# Side-chain edits in a minibinder against a Thermoleophilia protein

The target is a pyridoxamine 5'-phosphate oxidase family protein from Thermoleophilia.

Target sequence: MSDEQPDSGPLPEWRLRSPGLLIVAGPHAIPISTAVRAGDRRLVLGLSRRRETLARLREDPRAAFALLAAGVAFTAYGQAAVLCEKLEDTPNLAAVELRVERLQDHLADGRTEMLDPARWRWLSDEARQVDKKVIAEIEALAQA

Starting binder sequence: MREPTTRELMAMWDLLEPYVQAGGLEAVERVASERAAREGYSPAWLANFGVTISRMVRAARRQ

Here is the predicted structure of the unmutated complex.
Amino acid sequence: MSDEQPDSGPLPEWRLRSPGLLIVAGPHAIPISTAVRAGDRRLVLGLSRRRETLARLREDPRAAFALLAAGVAFTAYGQAAVLCEKLEDTPNLAAVELRVERLQDHLADGRTEMLDPARWRWLSDEARQVDKKVIAEIEALAQA
Amino acid sequence: MREPTTRELMAMWDLLEPYVQAGGLEAVERVASERAAREGYSPAWLANFGVTISRMVRAARRQ
Repeated sequence: MSDEQPDSGPLPEWRLRSPGLLIVAGPHAIPISTAVRAGDRRLVLGLSRRRETLARLREDPRAAFALLAAGVAFTAYGQAAVLCEKLEDTPNLAAVELRVERLQDHLADGRTEMLDPARWRWLSDEARQVDKKVIAEIEALAQA
Repeated sequence: MREPTTRELMAMWDLLEPYVQAGGLEAVERVASERAAREGYSPAWLANFGVTISRMVRAARRQ
């Protein structure tokens, strides 16, 4: 059954560090601020190796990523795979790729708009510096 | 032609921020196009990026 929002084409661009939700079999959803666009139908994100989410993805690769931020509201559906079991500079994280099969752009009908992203920040300078390293590693993987 | 790196994209967002906040769509388009031409960013990428940035500009105008 089709809704009024068919596949909306390529992943939009979004401002880095915008928090989104990774949704996996369950339902199981976790917030993710490390997602990097890796092309029209690809994104890469960092995921803690300690989270149940990674184990769930290995059992069932179906996943979605939803993002609500300034100028952007979409849900991307597809298949997730582990690109990298352990990041080099942040070894408690794995890198996960979502290959997007269908994109739903929630702003396409012109009825709503996104004004501001969720506001958030790291509580320590150390955490902020780690985040910079994570984003850099994820971006490098997104370009590979 | 190419797409910007993540660092280049962050710089593009920072460059455009004041024009977005001012609601200046023509200025945003001009500045983004000039930077994209200088750096060799693909027209397809620029068009896609433009969808997000114009939505931000229009929202700023309504506030």

All structures and binding outcomes described here are computed predictions, not measurements.

## T52I

In the starting design, our first incumbent, T52 on helix 3 hydrogen-bonds to the backbone of target E13 and rests against target G71 and V72. The T52I variant is predicted to be a far weaker binder.

No reliable bound arrangement emerges. Isoleucine keeps threonine's branched shape but replaces its hydroxyl with a larger hydrocarbon group, so the lost hydrogen bond or crowding may be responsible.

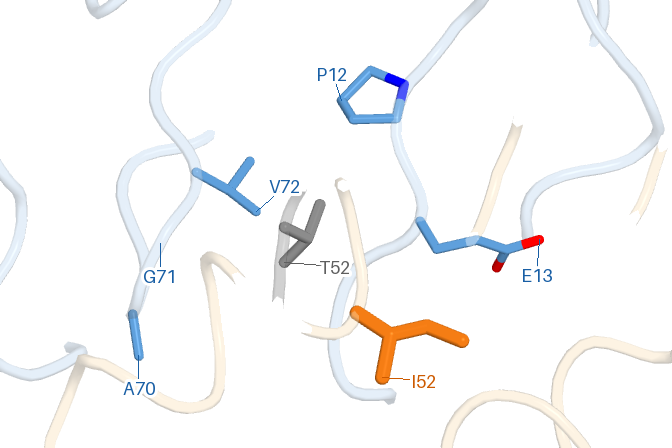
T52I overlaid on the incumbent's pose, with the old side chain gray, the new one orange and target residues, including E13, G71 and V72, blue. Here and below, any dashes link polar atoms that lie close in one sampled model; the text goes by what most predictions agree on, which may be fewer bonds.

## N48D

Binder N48, on helix 3, hydrogen-bonds to the backbone of target L11. With N48D, the binder is expected to hold the target far less firmly.

The variant cannot be placed with confidence. Aspartate is about the same size as asparagine, but it is negative and cannot donate a hydrogen bond, which suggests that the amide matters.

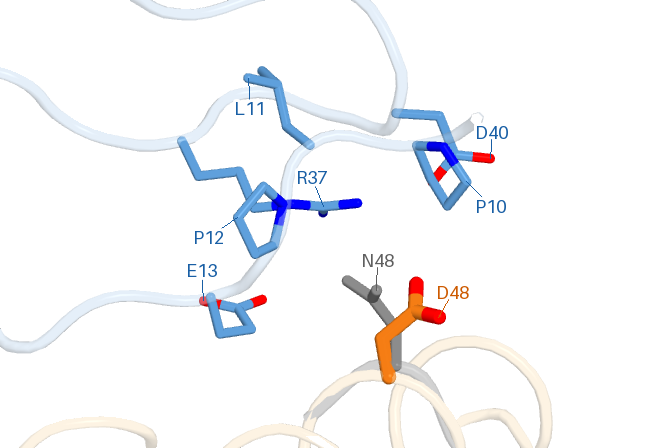
N48D overlaid on the incumbent's pose, near target L11, E13 and D40.

## N48M

N48M replaces the same link to target L11 with a flexible, nonpolar side chain. It yields a binder modelled to grip far less firmly than the incumbent.

Again there is no dependable complex to inspect. Hydrophobic surface apparently cannot substitute for a short, well-placed amide.

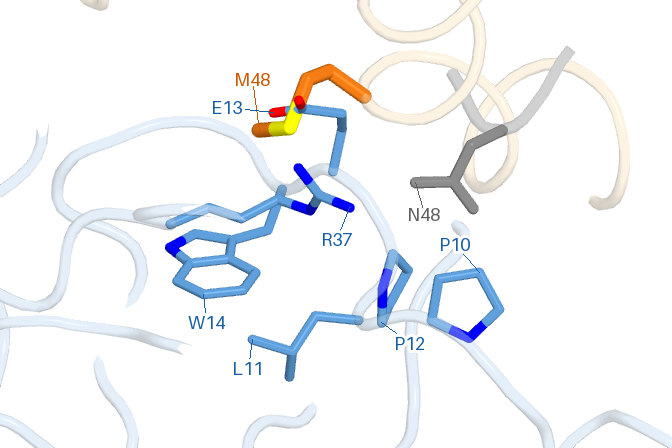
N48M overlaid on the incumbent's pose, near target P10, L11 and P12.

## R55Q

Binder R55, on helix 3, forms a salt bridge with target D105 and lies against target G71 and L107. With R55Q, predicted affinity is severely compromised.

The binder's position becomes uncertain. Glutamine is shorter and neutral, so it probably gives up some packing along with the salt bridge.

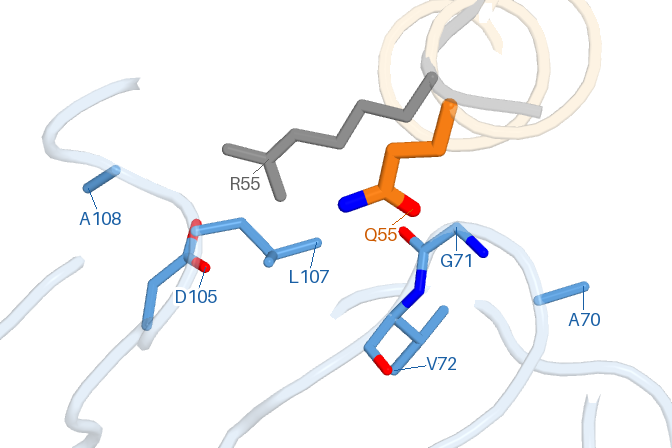
R55Q overlaid on the incumbent's pose, near target G71, D105 and L107.

## L9E

Binder L9, on helix 1, only grazes target E13 and W14. The prediction flags L9E for a possible large loss of affinity.

No convincing complex forms. A plausible cause is repulsion between the new carboxylate and target E13: even a position with little contact can influence binding through charge.

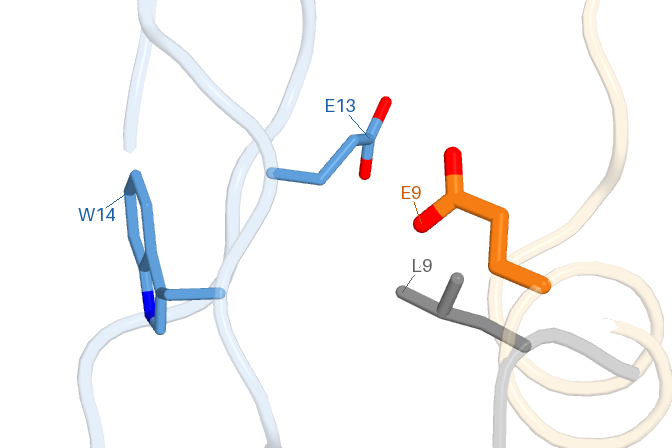
L9E beside target E13 and W14.

## M10D

Binder M10, on helix 1, leans on target L16. After M10D, the binder is expected to bind about as before, and the incumbent stays.

Aspartate makes only glancing contact with target R15 and L16. Methionine's packing therefore seems to contribute little, or the nearby positive charge may offset its loss.

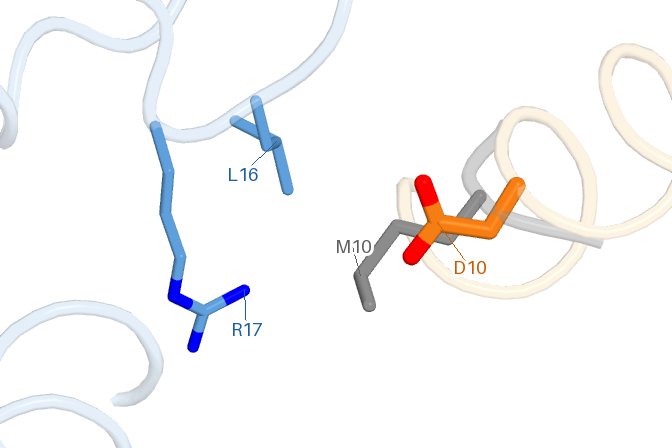
M10D beside target L16 and R17.

## R55K

R55K keeps a positive charge where the binder's arginine meets target D105, G71 and L107. This variant is predicted to be a much weaker binder than the incumbent.

It has no trustworthy docked position. Charge alone appears insufficient, perhaps because lysine lacks arginine's reach and its flat guanidinium group, which can pack and hydrogen-bond at once.

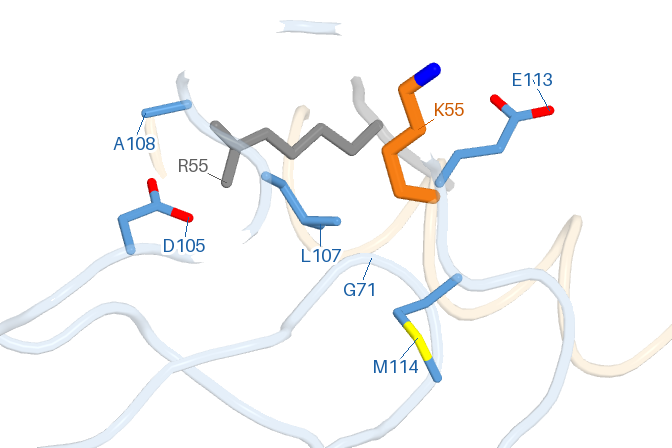
R55K overlaid on the incumbent's pose, near target G71, D105 and L107.

## L9R

L9R puts a positive charge where the binder's leucine brushes target E13 and W14. With it, the binder is predicted to hold the target more firmly, and this variant becomes the incumbent.

Binder R9 forms a salt bridge with target E13, and binder E3 no longer sits near that like charge. These changes seem to outweigh R9's closeness to the positive target R37. Read alongside L9E, the result points to charge complementarity.

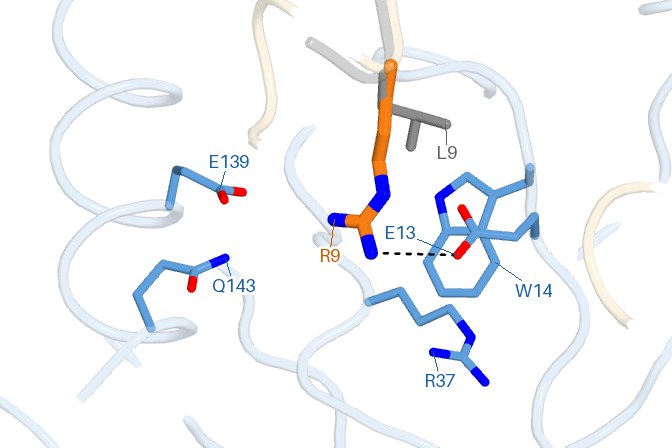
L9R among target residues including E13, W14 and R37.

## F49H

Binder F49, on helix 3, packs against target E13. Adding F49H yields a binder computed to grip less firmly than the L9R incumbent.

Histidine still touches target E13, while binder M10 gains contact with target R15 and binder R9 is no longer near target R37. These contacts do not explain the loss, though a smaller, more polar ring may pack less well.

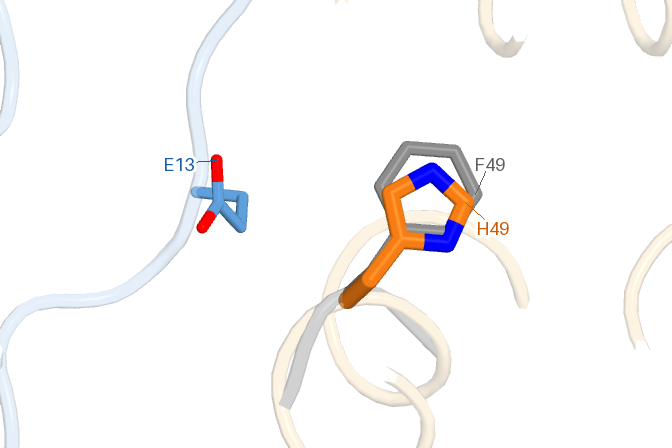
F49H beside target E13.

## A59Y

Binder A59, on helix 3, sits against target L115. Predicted affinity is compromised by A59Y.

Tyrosine keeps that contact and adds a hydrogen bond to target D116, so the contacts alone would suggest a gain. Accommodating the bulky ring may cost more than the bond returns.

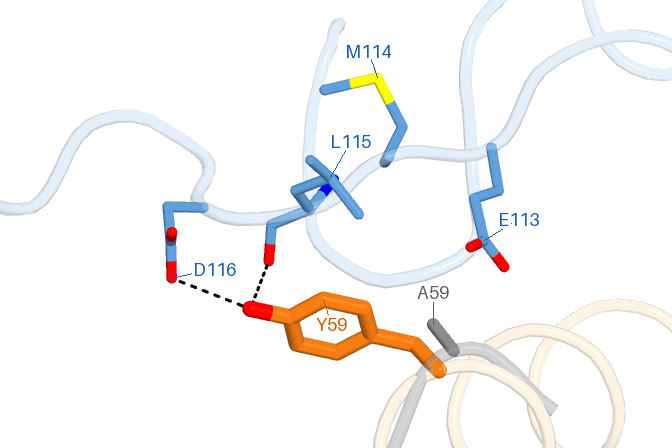
A59Y near target E113, L115 and D116.

## F49N

F49N swaps the binder's ring against target E13 for a small amide. It is flagged for a possible steep drop in computed affinity.

The complex is no longer confidently modelled. Phenylalanine, histidine and asparagine fare progressively worse, suggesting that this position needs a broad nonpolar surface.

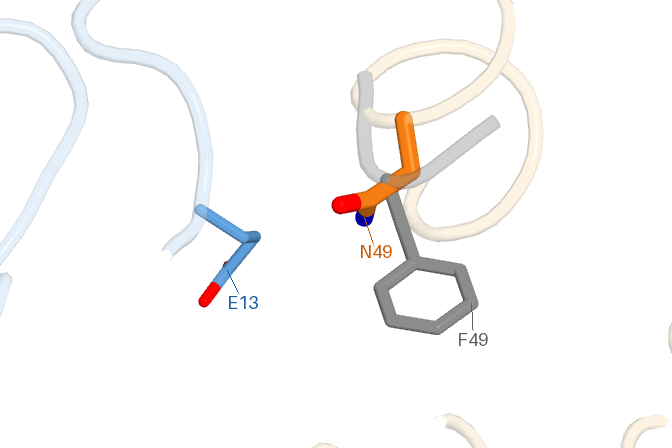
F49N beside target E13.

## R58F

Binder R58, on helix 3, scarcely reaches target E113. After R58F, the binder is predicted to bind much as before, so the edit is not kept.

Phenylalanine makes equally marginal contact. The position is probably too peripheral for this change in chemistry to matter.

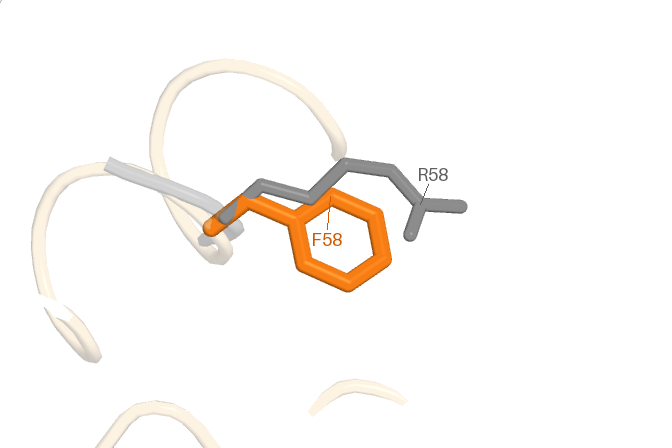
R58F, with no target residue close enough to be drawn.

## W13F

Binder W13, on helix 1, lies against target W14 and R15. As a variant of the incumbent, W13F is predicted to be a far stronger binder, and it is carried forward with L9R.

F13 keeps both contacts, reaches target E13 and makes a backbone hydrogen bond to target R15. Binder R9 gains a hydrogen bond to the backbone of target R37, while binder M10 and N48 pick up packing with target R15 and P10, respectively. Binder T6 loses its hydrogen bond to target E139, and binder T52 its contact with target G71. The smaller ring may let the whole interface settle into a better fit.

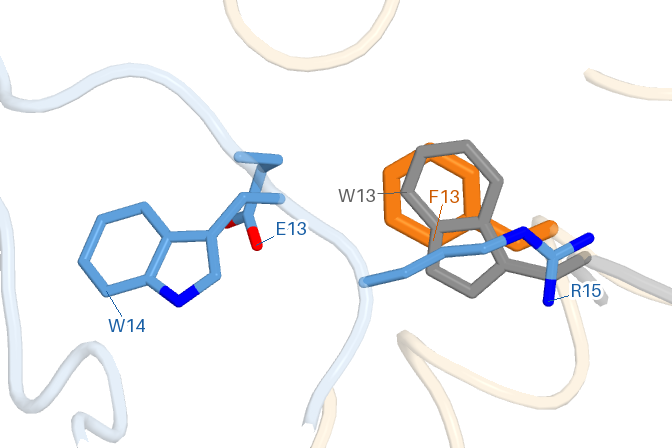
W13F beside target E13, W14 and R15.

## N48Y

Binder N48 now touches target P10 as well as bonding to the backbone of target L11. With N48Y, the binder is modelled to hold the target far less firmly than the L9R/W13F incumbent does.

Tyrosine hydrogen-bonds to the backbone of target P10 and L11 and packs against both, plus target P12. These richer contacts do not account for the loss. Possibly the large ring disturbs the close fit that asparagine allows.

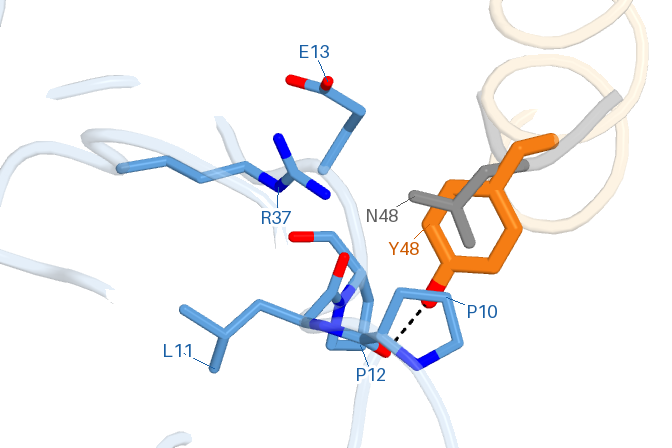
N48Y near target P10, L11 and P12.

## T5N

Binder T5, in the loop before helix 1, skims target Q143. T5N yields a binder expected to grip about as firmly, leaving the incumbent in place.

Asparagine touches the same residue just as lightly, consistent with a tolerant position at the rim.

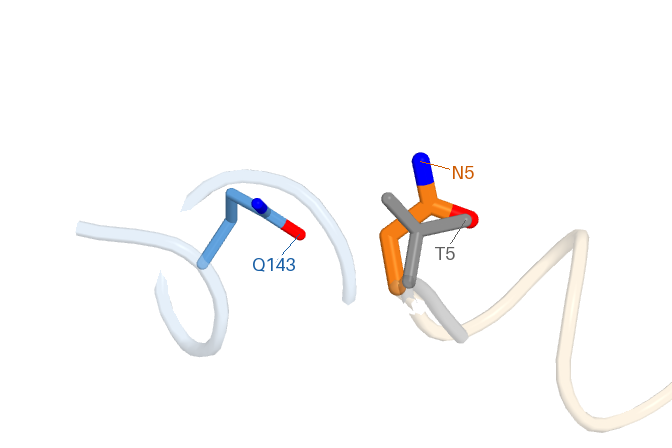
T5N beside target Q143.

## E17Q

Binder E17, on helix 1, forms a salt bridge with target R15. Predicted affinity is essentially unaltered by E17Q, and the edit is not adopted.

Glutamine hydrogen-bonds to the same arginine. A neutral partner may suffice because binder D14 already offers it a negative charge.

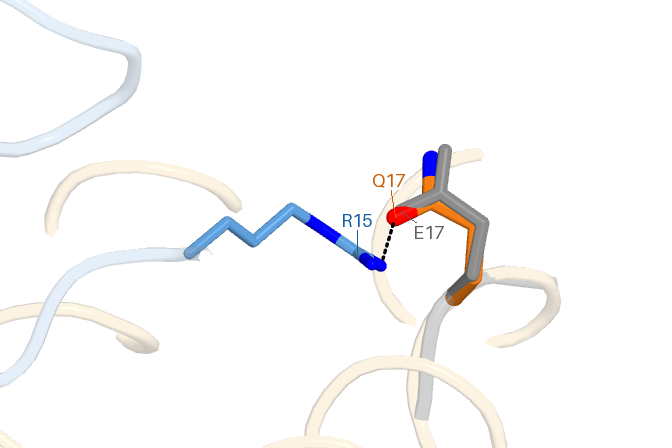
E17Q beside target R15.

## The L9R/W13F design

The best design in the series carries L9R/W13F and is predicted to bind far better than the start, with a confidently modelled interface.

Final sequence: MREPTTRERMAMFDLLEPYVQAGGLEAVERVASERAAREGYSPAWLANFGVTISRMVRAARRQ

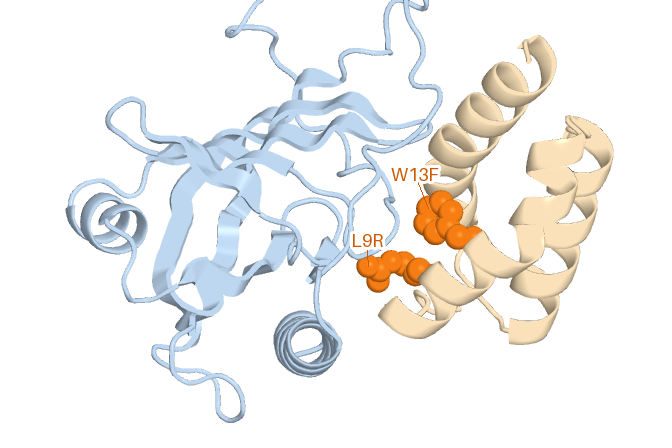
The final complex, with the target pale blue, the binder pale orange and the edited side chains R9 and F13 as orange spheres.

## What this target wants from a binder

The predictions favor a binder whose helices 1 and 3 fit closely around the target loop from P10 to L16. On helix 1, they prefer arginine at position 9 to pair with target E13, and phenylalanine over tryptophan at 13. On helix 3, they favor the small polar N48 and T52 for hydrogen bonds to the loop's backbone, a nonpolar aromatic ring at 49, and arginine at 55 to meet target D105.

They disfavor a negative charge at binder position 9, smaller polar residues at 49, isoleucine at 52, lysine or glutamine at 55, a bulky tyrosine at 59 and every replacement tried at 48. Binder positions 5, 10, 17 and 58 each tolerate the one edit tested. As the tyrosine variants illustrate, extra contacts alone do not ensure tighter predicted binding.